# Nanobody mutants against ribosomal protein uS10

The target was small ribosomal subunit protein uS10 from Brachyspira pilosicoli.

Target sequence: MKEQKIRVKLKAFDIELIDQSAQSIVASVKKTGARVSGPIPLPTSIRKVTVIRSPHVNIKSREQFEMRVYKRLIDIFDVTPQTTESLKKLALPAGVDVQLK

Starting nanobody, numbered sequentially along the chain: QVQLVESGGGLVQAGDSLRLSCAASGRIDITNHMAWFRQAPGKEREFVAAISLSGDSTYYADSVRGRFTISKDNAKNTVNLRMNSLKSEDTAIYYCAAYQSLNTGRLGRASAVDYWGQGTQVTVSS

Predicted complex (target, then binder):
């Protein structure tokens, strides 16, 4: 029975890790005969964190740090049971969040 | 669209055993792990155990390690929790949970669960 489309969403703080992980996913599923669209970059989320310096507190001496959350989207077509098995067994590095849809 | 139906809950005495089952249907093809959580009155849901559907990996909360066993029946798409040496503190509503994430680092977090069952009550009297 032909499987429905699988959508893979990746999130990471490290752009090299997310792109390496996306390549691994594409390579893995193509070996099973699946067609792949992407990886497509999605809008990057920016998260700001404010830290107040303790010894010489000044309203204007606050520091802000930006945390960028990179995102990629991969659509997989012509999915077979071997395709889903390959995805589930793929070793992915810590720091890359991978969600199946 | 994953549907989870728990069964096997009930009232038992301390020291007894009980077996919970969770039947899964729908998008099992993209479900990577299944788990049990529990919620005692006035508390938040807490992780109990998890199992990978594609492999042999199992995970347990410290409070149940050695007493509870999670297993799967791939032919029936069911996940079972055998609970031995039950204590009154095990009294809770037990929920089946499913994950579509490939990551394992969030298996103990209720916020990472994609689908929940409706729960089955387990009551352990002393």

All structures and outcomes here came from computational prediction and may not reflect real binding.

## The CDR loops and the target's C-terminal strand

The first mutant was I30V/R106N. Binder Ile30 had packed against target Ile6, Leu100 and Lys101, and binder Arg106 had formed a salt bridge with target Asp97. The mutant was predicted to bind less avidly than the starting design, which remained the reference. It could not be placed reliably on the target, perhaps because it gave up both nonpolar surface and a charge pair.

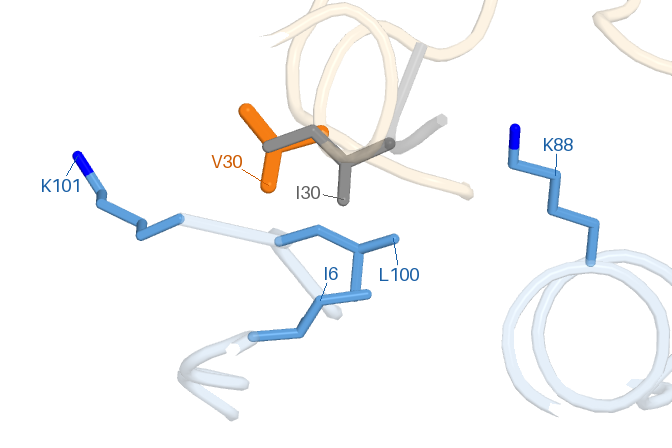
I30V beside target Ile6, Lys88, Leu100 and Lys101, with the old side chain gray, the new one orange and target residues blue. These views use one predicted model apiece and draw its polar contacts as dashes; the text counts only contacts that most of the models share.

N32D/L102F altered two binder residues that touched target Lys88. Leu102 had also nestled among target Leu87, Leu92, Val98 and Leu100, pairing its backbone with Val98. The prediction made this mutant a clear loser, far behind the reference. No dependable binding mode emerged, and the rigid phenylalanine ring may have fitted that hydrophobic patch poorly.

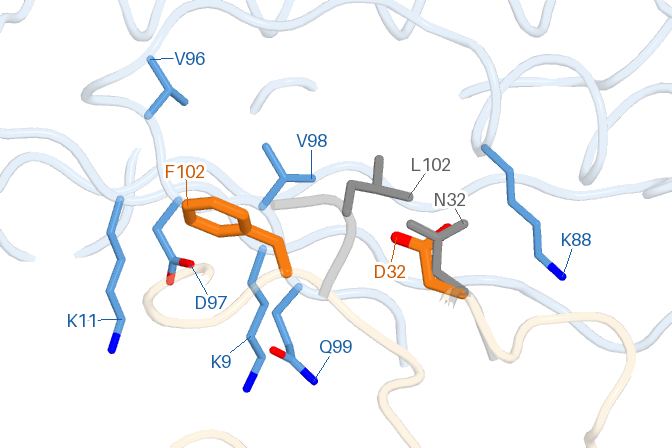
N32D/L102F overlaid on the reference pose, near target Lys88, Val96, Asp97 and Val98.

In N32A/G55S, binder Asn32 had rested against target Lys88, while Gly55 in CDR2 had no lasting contact. Modelled binding came out stronger, and this mutant became the reference. Ala32 only grazed Lys88 and Ser55 stayed off the target, so the contacts did not explain the gain.

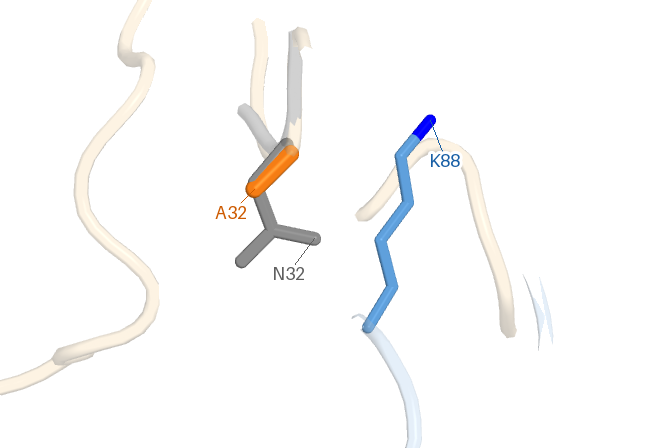
N32A beside target Lys88.

D56G/Q100T changed binder Asp56, which had no consistent contact, and Gln100, whose backbone paired with that of target Leu100. Predicted binding was enhanced, and both changes were carried forward. Thr100 kept the pairing and added hydrogen bonds to target Gln99 and the Leu100 backbone, while binder Arg27 reached the backbone of target Lys5. Threonine favors extended backbones and plausibly suited this strand edge, although Gly56 may have helped without touching the target.

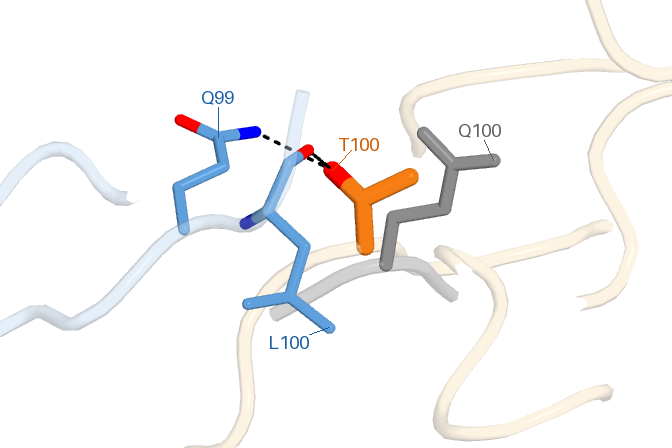
Q100T beside target Gln99 and Leu100.

I30W/T31N/D114Y replaced binder Ile30, which lay against target Ile6, Leu100 and Lys101, along with Thr31 and Asp114, hydrogen bonded to target Lys88 (through backbone) and Gln99, respectively. The predicted outcome was a large loss of affinity. The model found no convincing complex, possibly because two big aromatics crowded the interface.

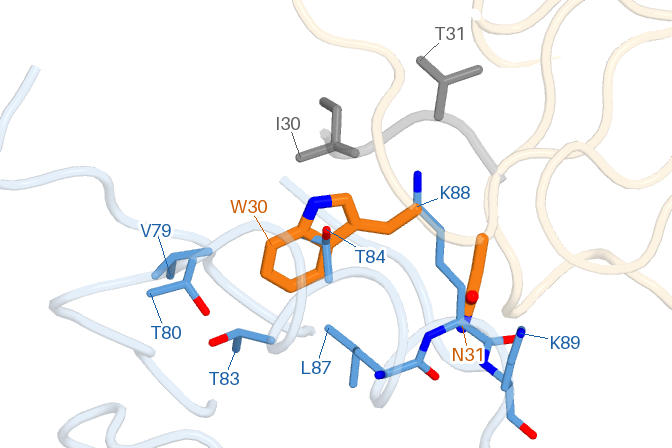
I30W/T31N overlaid on the reference pose, near target Thr84, Leu87, Lys88 and Lys89.

## CDR3 along target Asp97 to Leu100

In D29N/S101K/L102S, binder Asp29 had touched target Ile6 and made a backbone hydrogen bond to Lys88. Binder Ser101 had bonded to target Asp97 and the Val98 backbone, and Leu102 had occupied the hydrophobic patch. The mutant was expected to bind far less avidly than the reference. Its placement was uncertain. Lysine lacks serine's short-reach hydroxyl, and serine offers little to a nonpolar surface, so either could have undermined the strand pairing.

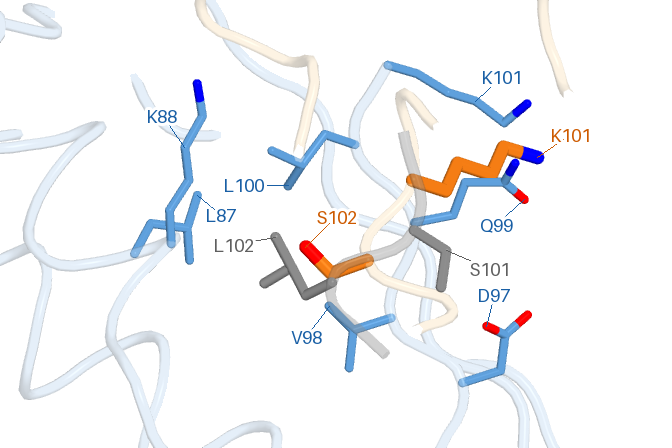
S101K/L102S overlaid on the reference pose, near target Leu87, Asp97, Val98 and Leu100.

L102V/D114Q changed the binder leucine that contacted target Leu87, Lys88, Val98 and Leu100, and the aspartate bonded to target Gln99. It was a predicted loser against the reference. Val102 kept the backbone pairing and touched target Leu92 but missed Leu87, and Gln114 leaned on Gln99 without a hydrogen bond. Valine was probably too short to fill the patch.

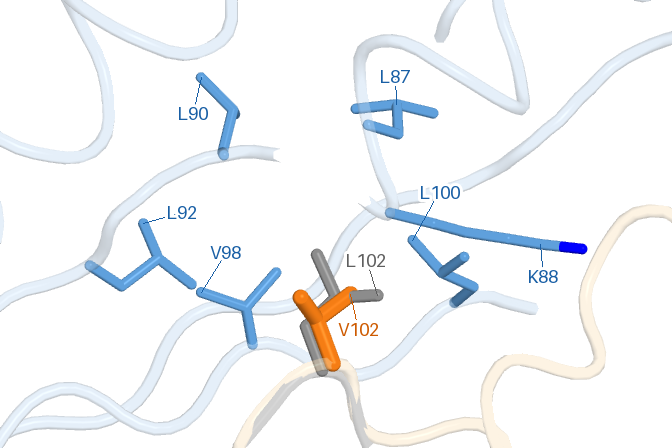
L102V among target Leu87, Lys88, Leu92, Val98 and Leu100.

In Y99L/T100L, binder Tyr99 had made no persistent contact, whereas Thr100 had hydrogen bonded to target Gln99 and Leu100. Computed binding came out much weaker than for the reference, with no trustworthy pose. Leucine could not supply threonine's side-chain hydrogen bonds, and removing Tyr99 may also have unsettled the loop.

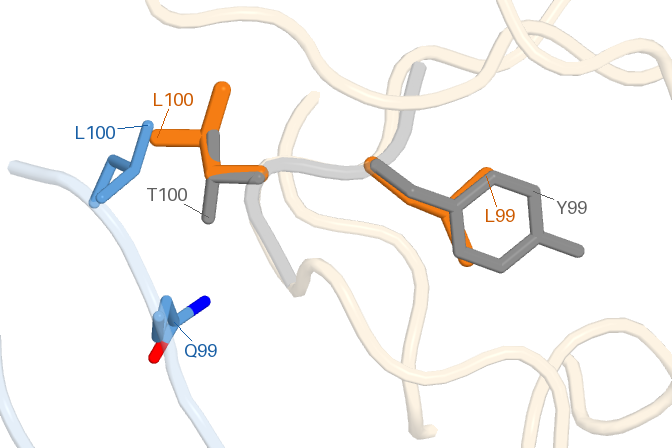
Y99L/T100L near target Gln99 and Leu100.

T100W/R106L replaced the same binder threonine and the arginine paired with target Asp97. Predicted binding was sharply reduced, and the binder's position was unresolved. Trading two polar partners of the target strand for hydrophobic residues was a likely cause.

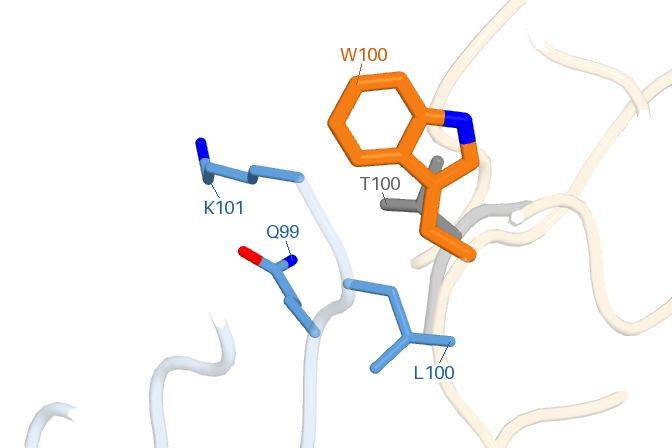
T100W near target Gln99, Leu100 and Lys101.

## Around target Lys88

T31V/S54A changed binder Thr31, with its backbone hydrogen bond to target Lys88, and Ser54, which only brushed target Lys88 and Lys89. The predicted outcome was a gain of affinity, making this the reference. Val31 kept the backbone bond, and Ala54 settled against both lysines. A methyl group may have suited their aliphatic stems better than a hydroxyl, though neither change was tested alone.

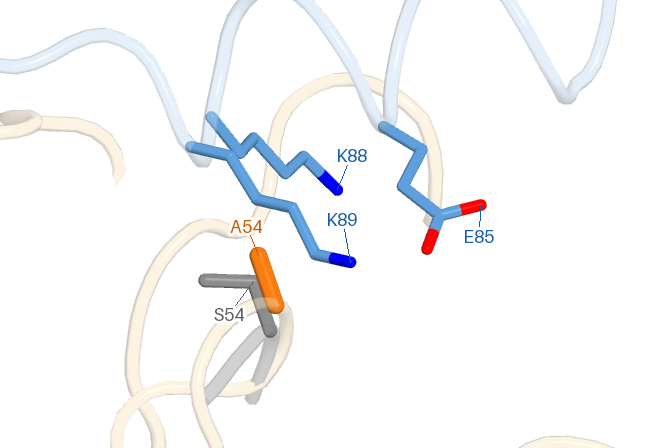
S54A beside target Glu85, Lys88 and Lys89.

In D29K/I30L/L102E, binder Asp29 had made a backbone hydrogen bond to target Lys88, Ile30 had contacted target Leu100 and Lys101, and Leu102 had filled the hydrophobic patch. The mutant was predicted to bind far less avidly than the reference. No reliable complex was modelled. Burying a glutamate among nonpolar side chains would be costly, and Lys29 may have been repelled by nearby target lysines.

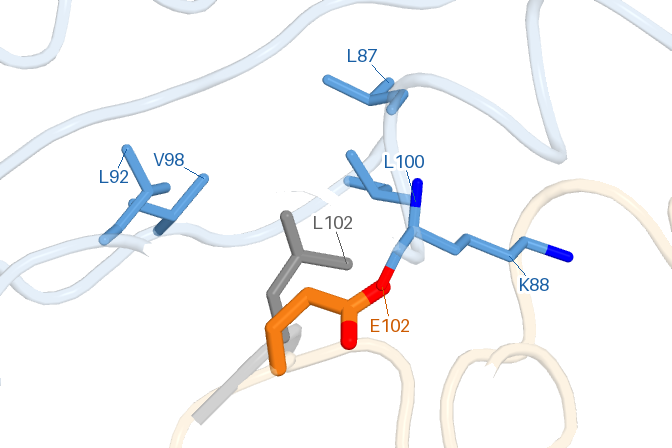
L102E overlaid on the reference pose, among target Leu87, Lys88, Leu92, Val98 and Leu100.

D29L/G108Q/D114N again changed binder Asp29, together with Gly108, which had no regular contact, and Asp114, the partner of target Gln99. The model called it a winner, and it became the reference. Leu29 kept the backbone bond to Lys88 and packed against target Gln4 and Ile6, while binder Arg27 gained a hydrogen bond to the target Lys101 backbone. Gln108 made no lasting contact and Asn114 hardly reached Gln99, so the new packing was a plausible, though unisolated, source of the gain.

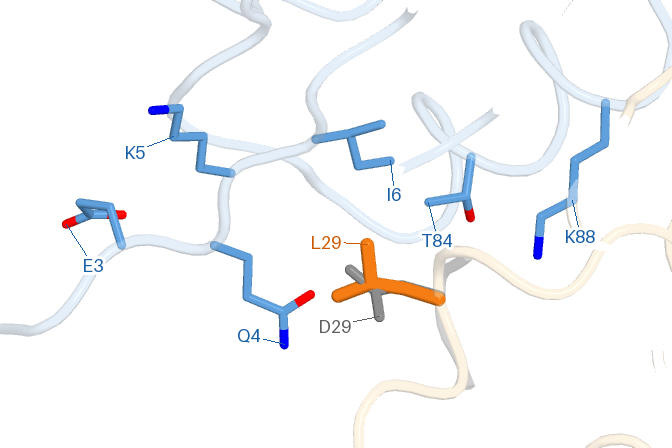
D29L near target Gln4, Ile6, Thr84 and Lys88.

A54I/S101T/L102V changed the binder alanine on target Lys88 and Lys89, the serine bonded to target Asp97 and Val98, and the leucine in the patch. Predicted binding came out far weaker than for the reference. Ile54 additionally touched target Glu85 and Thr101 kept serine's hydrogen bonds, but Val102 lost target Leu87 and Leu92. Binder Leu29 also traded target Gln4 for Thr84. An underfilled patch again seemed likely, perhaps compounded by the bulkier Ile54.

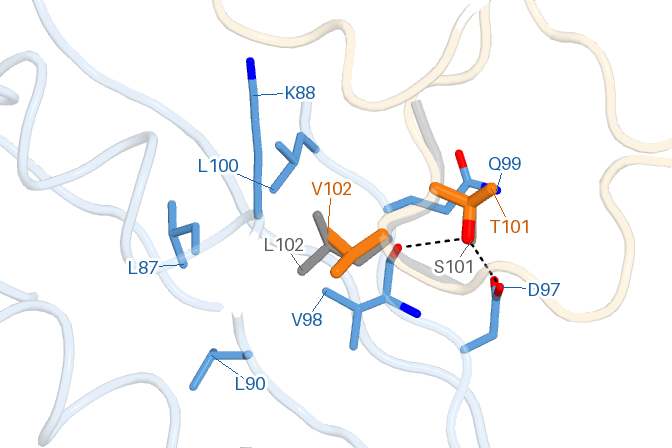
S101T/L102V near target Leu87, Asp97, Val98 and Leu100.

## CDR1 and the target's N-terminal segment

In L29G/V31W, both original binder residues had made backbone hydrogen bonds to target Lys88, and Leu29 had also covered target Gln4 and Ile6. Modelled binding was greatly reduced. Both backbone bonds survived and binder Ile30 picked up Ile6, but Gly29 had no side chain to pack and Trp31 added no contact. Lost packing and a floppier loop could have accounted for the drop.

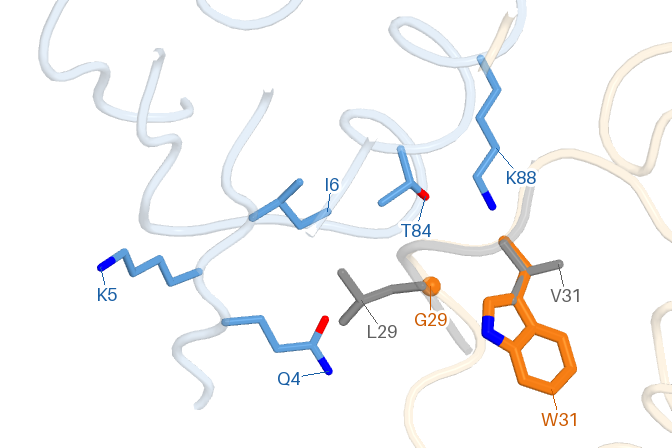
L29G/V31W near target Gln4, Ile6, Thr84 and Lys88.

V31W/S101K/L102F enlarged three binder residues: Val31 at target Lys88, Ser101 at target Asp97 and Val98, and Leu102 in the patch. The predicted outcome was a steep loss of affinity, without a credible pose. Each change had already appeared in a poorly performing mutant, and their combined bulk probably hindered a close approach.

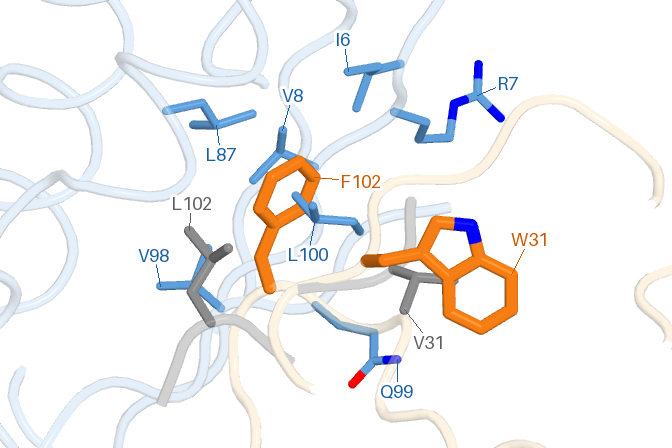
V31W/L102F overlaid on the reference pose, near target Ile6, Leu87, Val98 and Leu100.

L29D/S101L restored the binder's aspartate where leucine had contacted target Gln4, Ile6 and Lys88, and removed the serine bonded to target Asp97 and Val98. The mutant was expected to bind much less avidly than the reference. The binder shifted, leaving Leu101 against target Thr84, Leu87 and Lys88, and Asp29 just skimming Thr84. Binder Leu102 moved onto target Ile25 and Leu90, and CDR1 lost several contacts. This suggested that serine's hydrogen bonds had helped hold the strand in register.

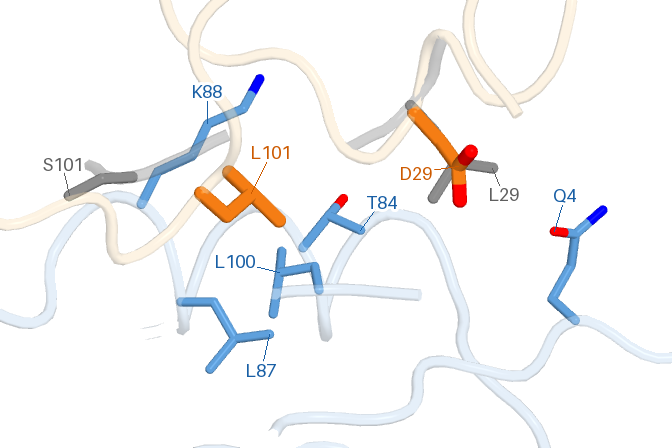
L29D/S101L with the reference binder overlaid on the new pose, near target Gln4, Thr84, Leu87 and Lys88.

In R27L/L29F, binder Arg27 had hydrogen bonded to the backbones of target Lys5 and Lys101, and Leu29 had lain on target Gln4 and Ile6. The prediction marked it a loser against the reference. Phe29 kept leucine's contacts and added target Thr84, but Leu27 had no stable contact. Losing arginine's hydrogen bonds probably outweighed any extra packing.

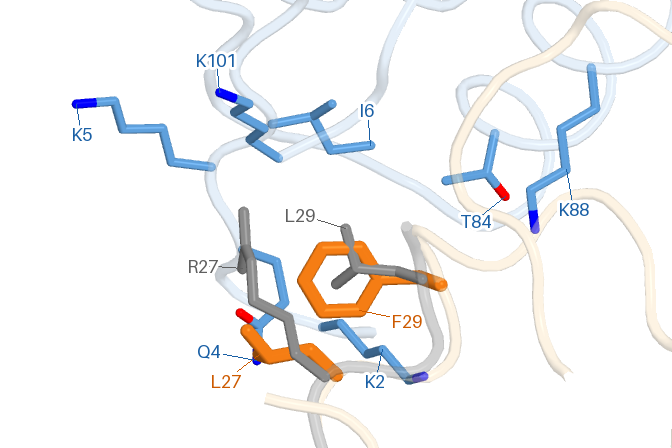
R27L/L29F near target Gln4, Lys5, Ile6, Thr84 and Lys101.

## The interface as a whole

The best design carried D29L/T31V/N32A/S54A/G55S/D56G/Q100T/G108Q/D114N. It was predicted to bind far better than the starting nanobody, with a confidently modelled interface.

Final sequence: QVQLVESGGGLVQAGDSLRLSCAASGRILIVAHMAWFRQAPGKEREFVAAISLASGSTYYADSVRGRFTISKDNAKNTVNLRMNSLKSEDTAIYYCAAYTSLNTGRLQRASAVNYWGQGTQVTVSS

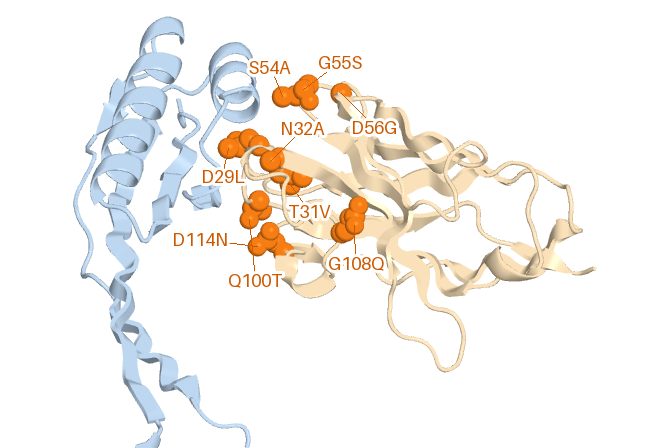
The final complex, with the target pale blue, the binder pale orange and side chains that differ from the start as orange spheres.

The predictions favored a CDR3 running along the target's C-terminal strand. Small hydroxyl residues suited binder positions 100 and 101, where threonine and serine bonded to target Asp97 through Leu100, and the unchanged Asn103 bonded to the target Val96 and Val98 backbones. Position 102 favored leucine, which spanned target Leu87, Lys88, Leu92, Val98 and Leu100. Every mutant with a smaller, aromatic or charged residue there fared worse, although all carried other changes.

Elsewhere in the binder, the predictions favored Arg27 for its hydrogen bonds to target backbone, medium aliphatic side chains at 29 to 31, and alanine at 54 against target Lys88 and Lys89. They weighed against tryptophan at 30 or 31, large residues at 100 or 101, and replacing Arg106, although its salt bridge was not among the final contacts.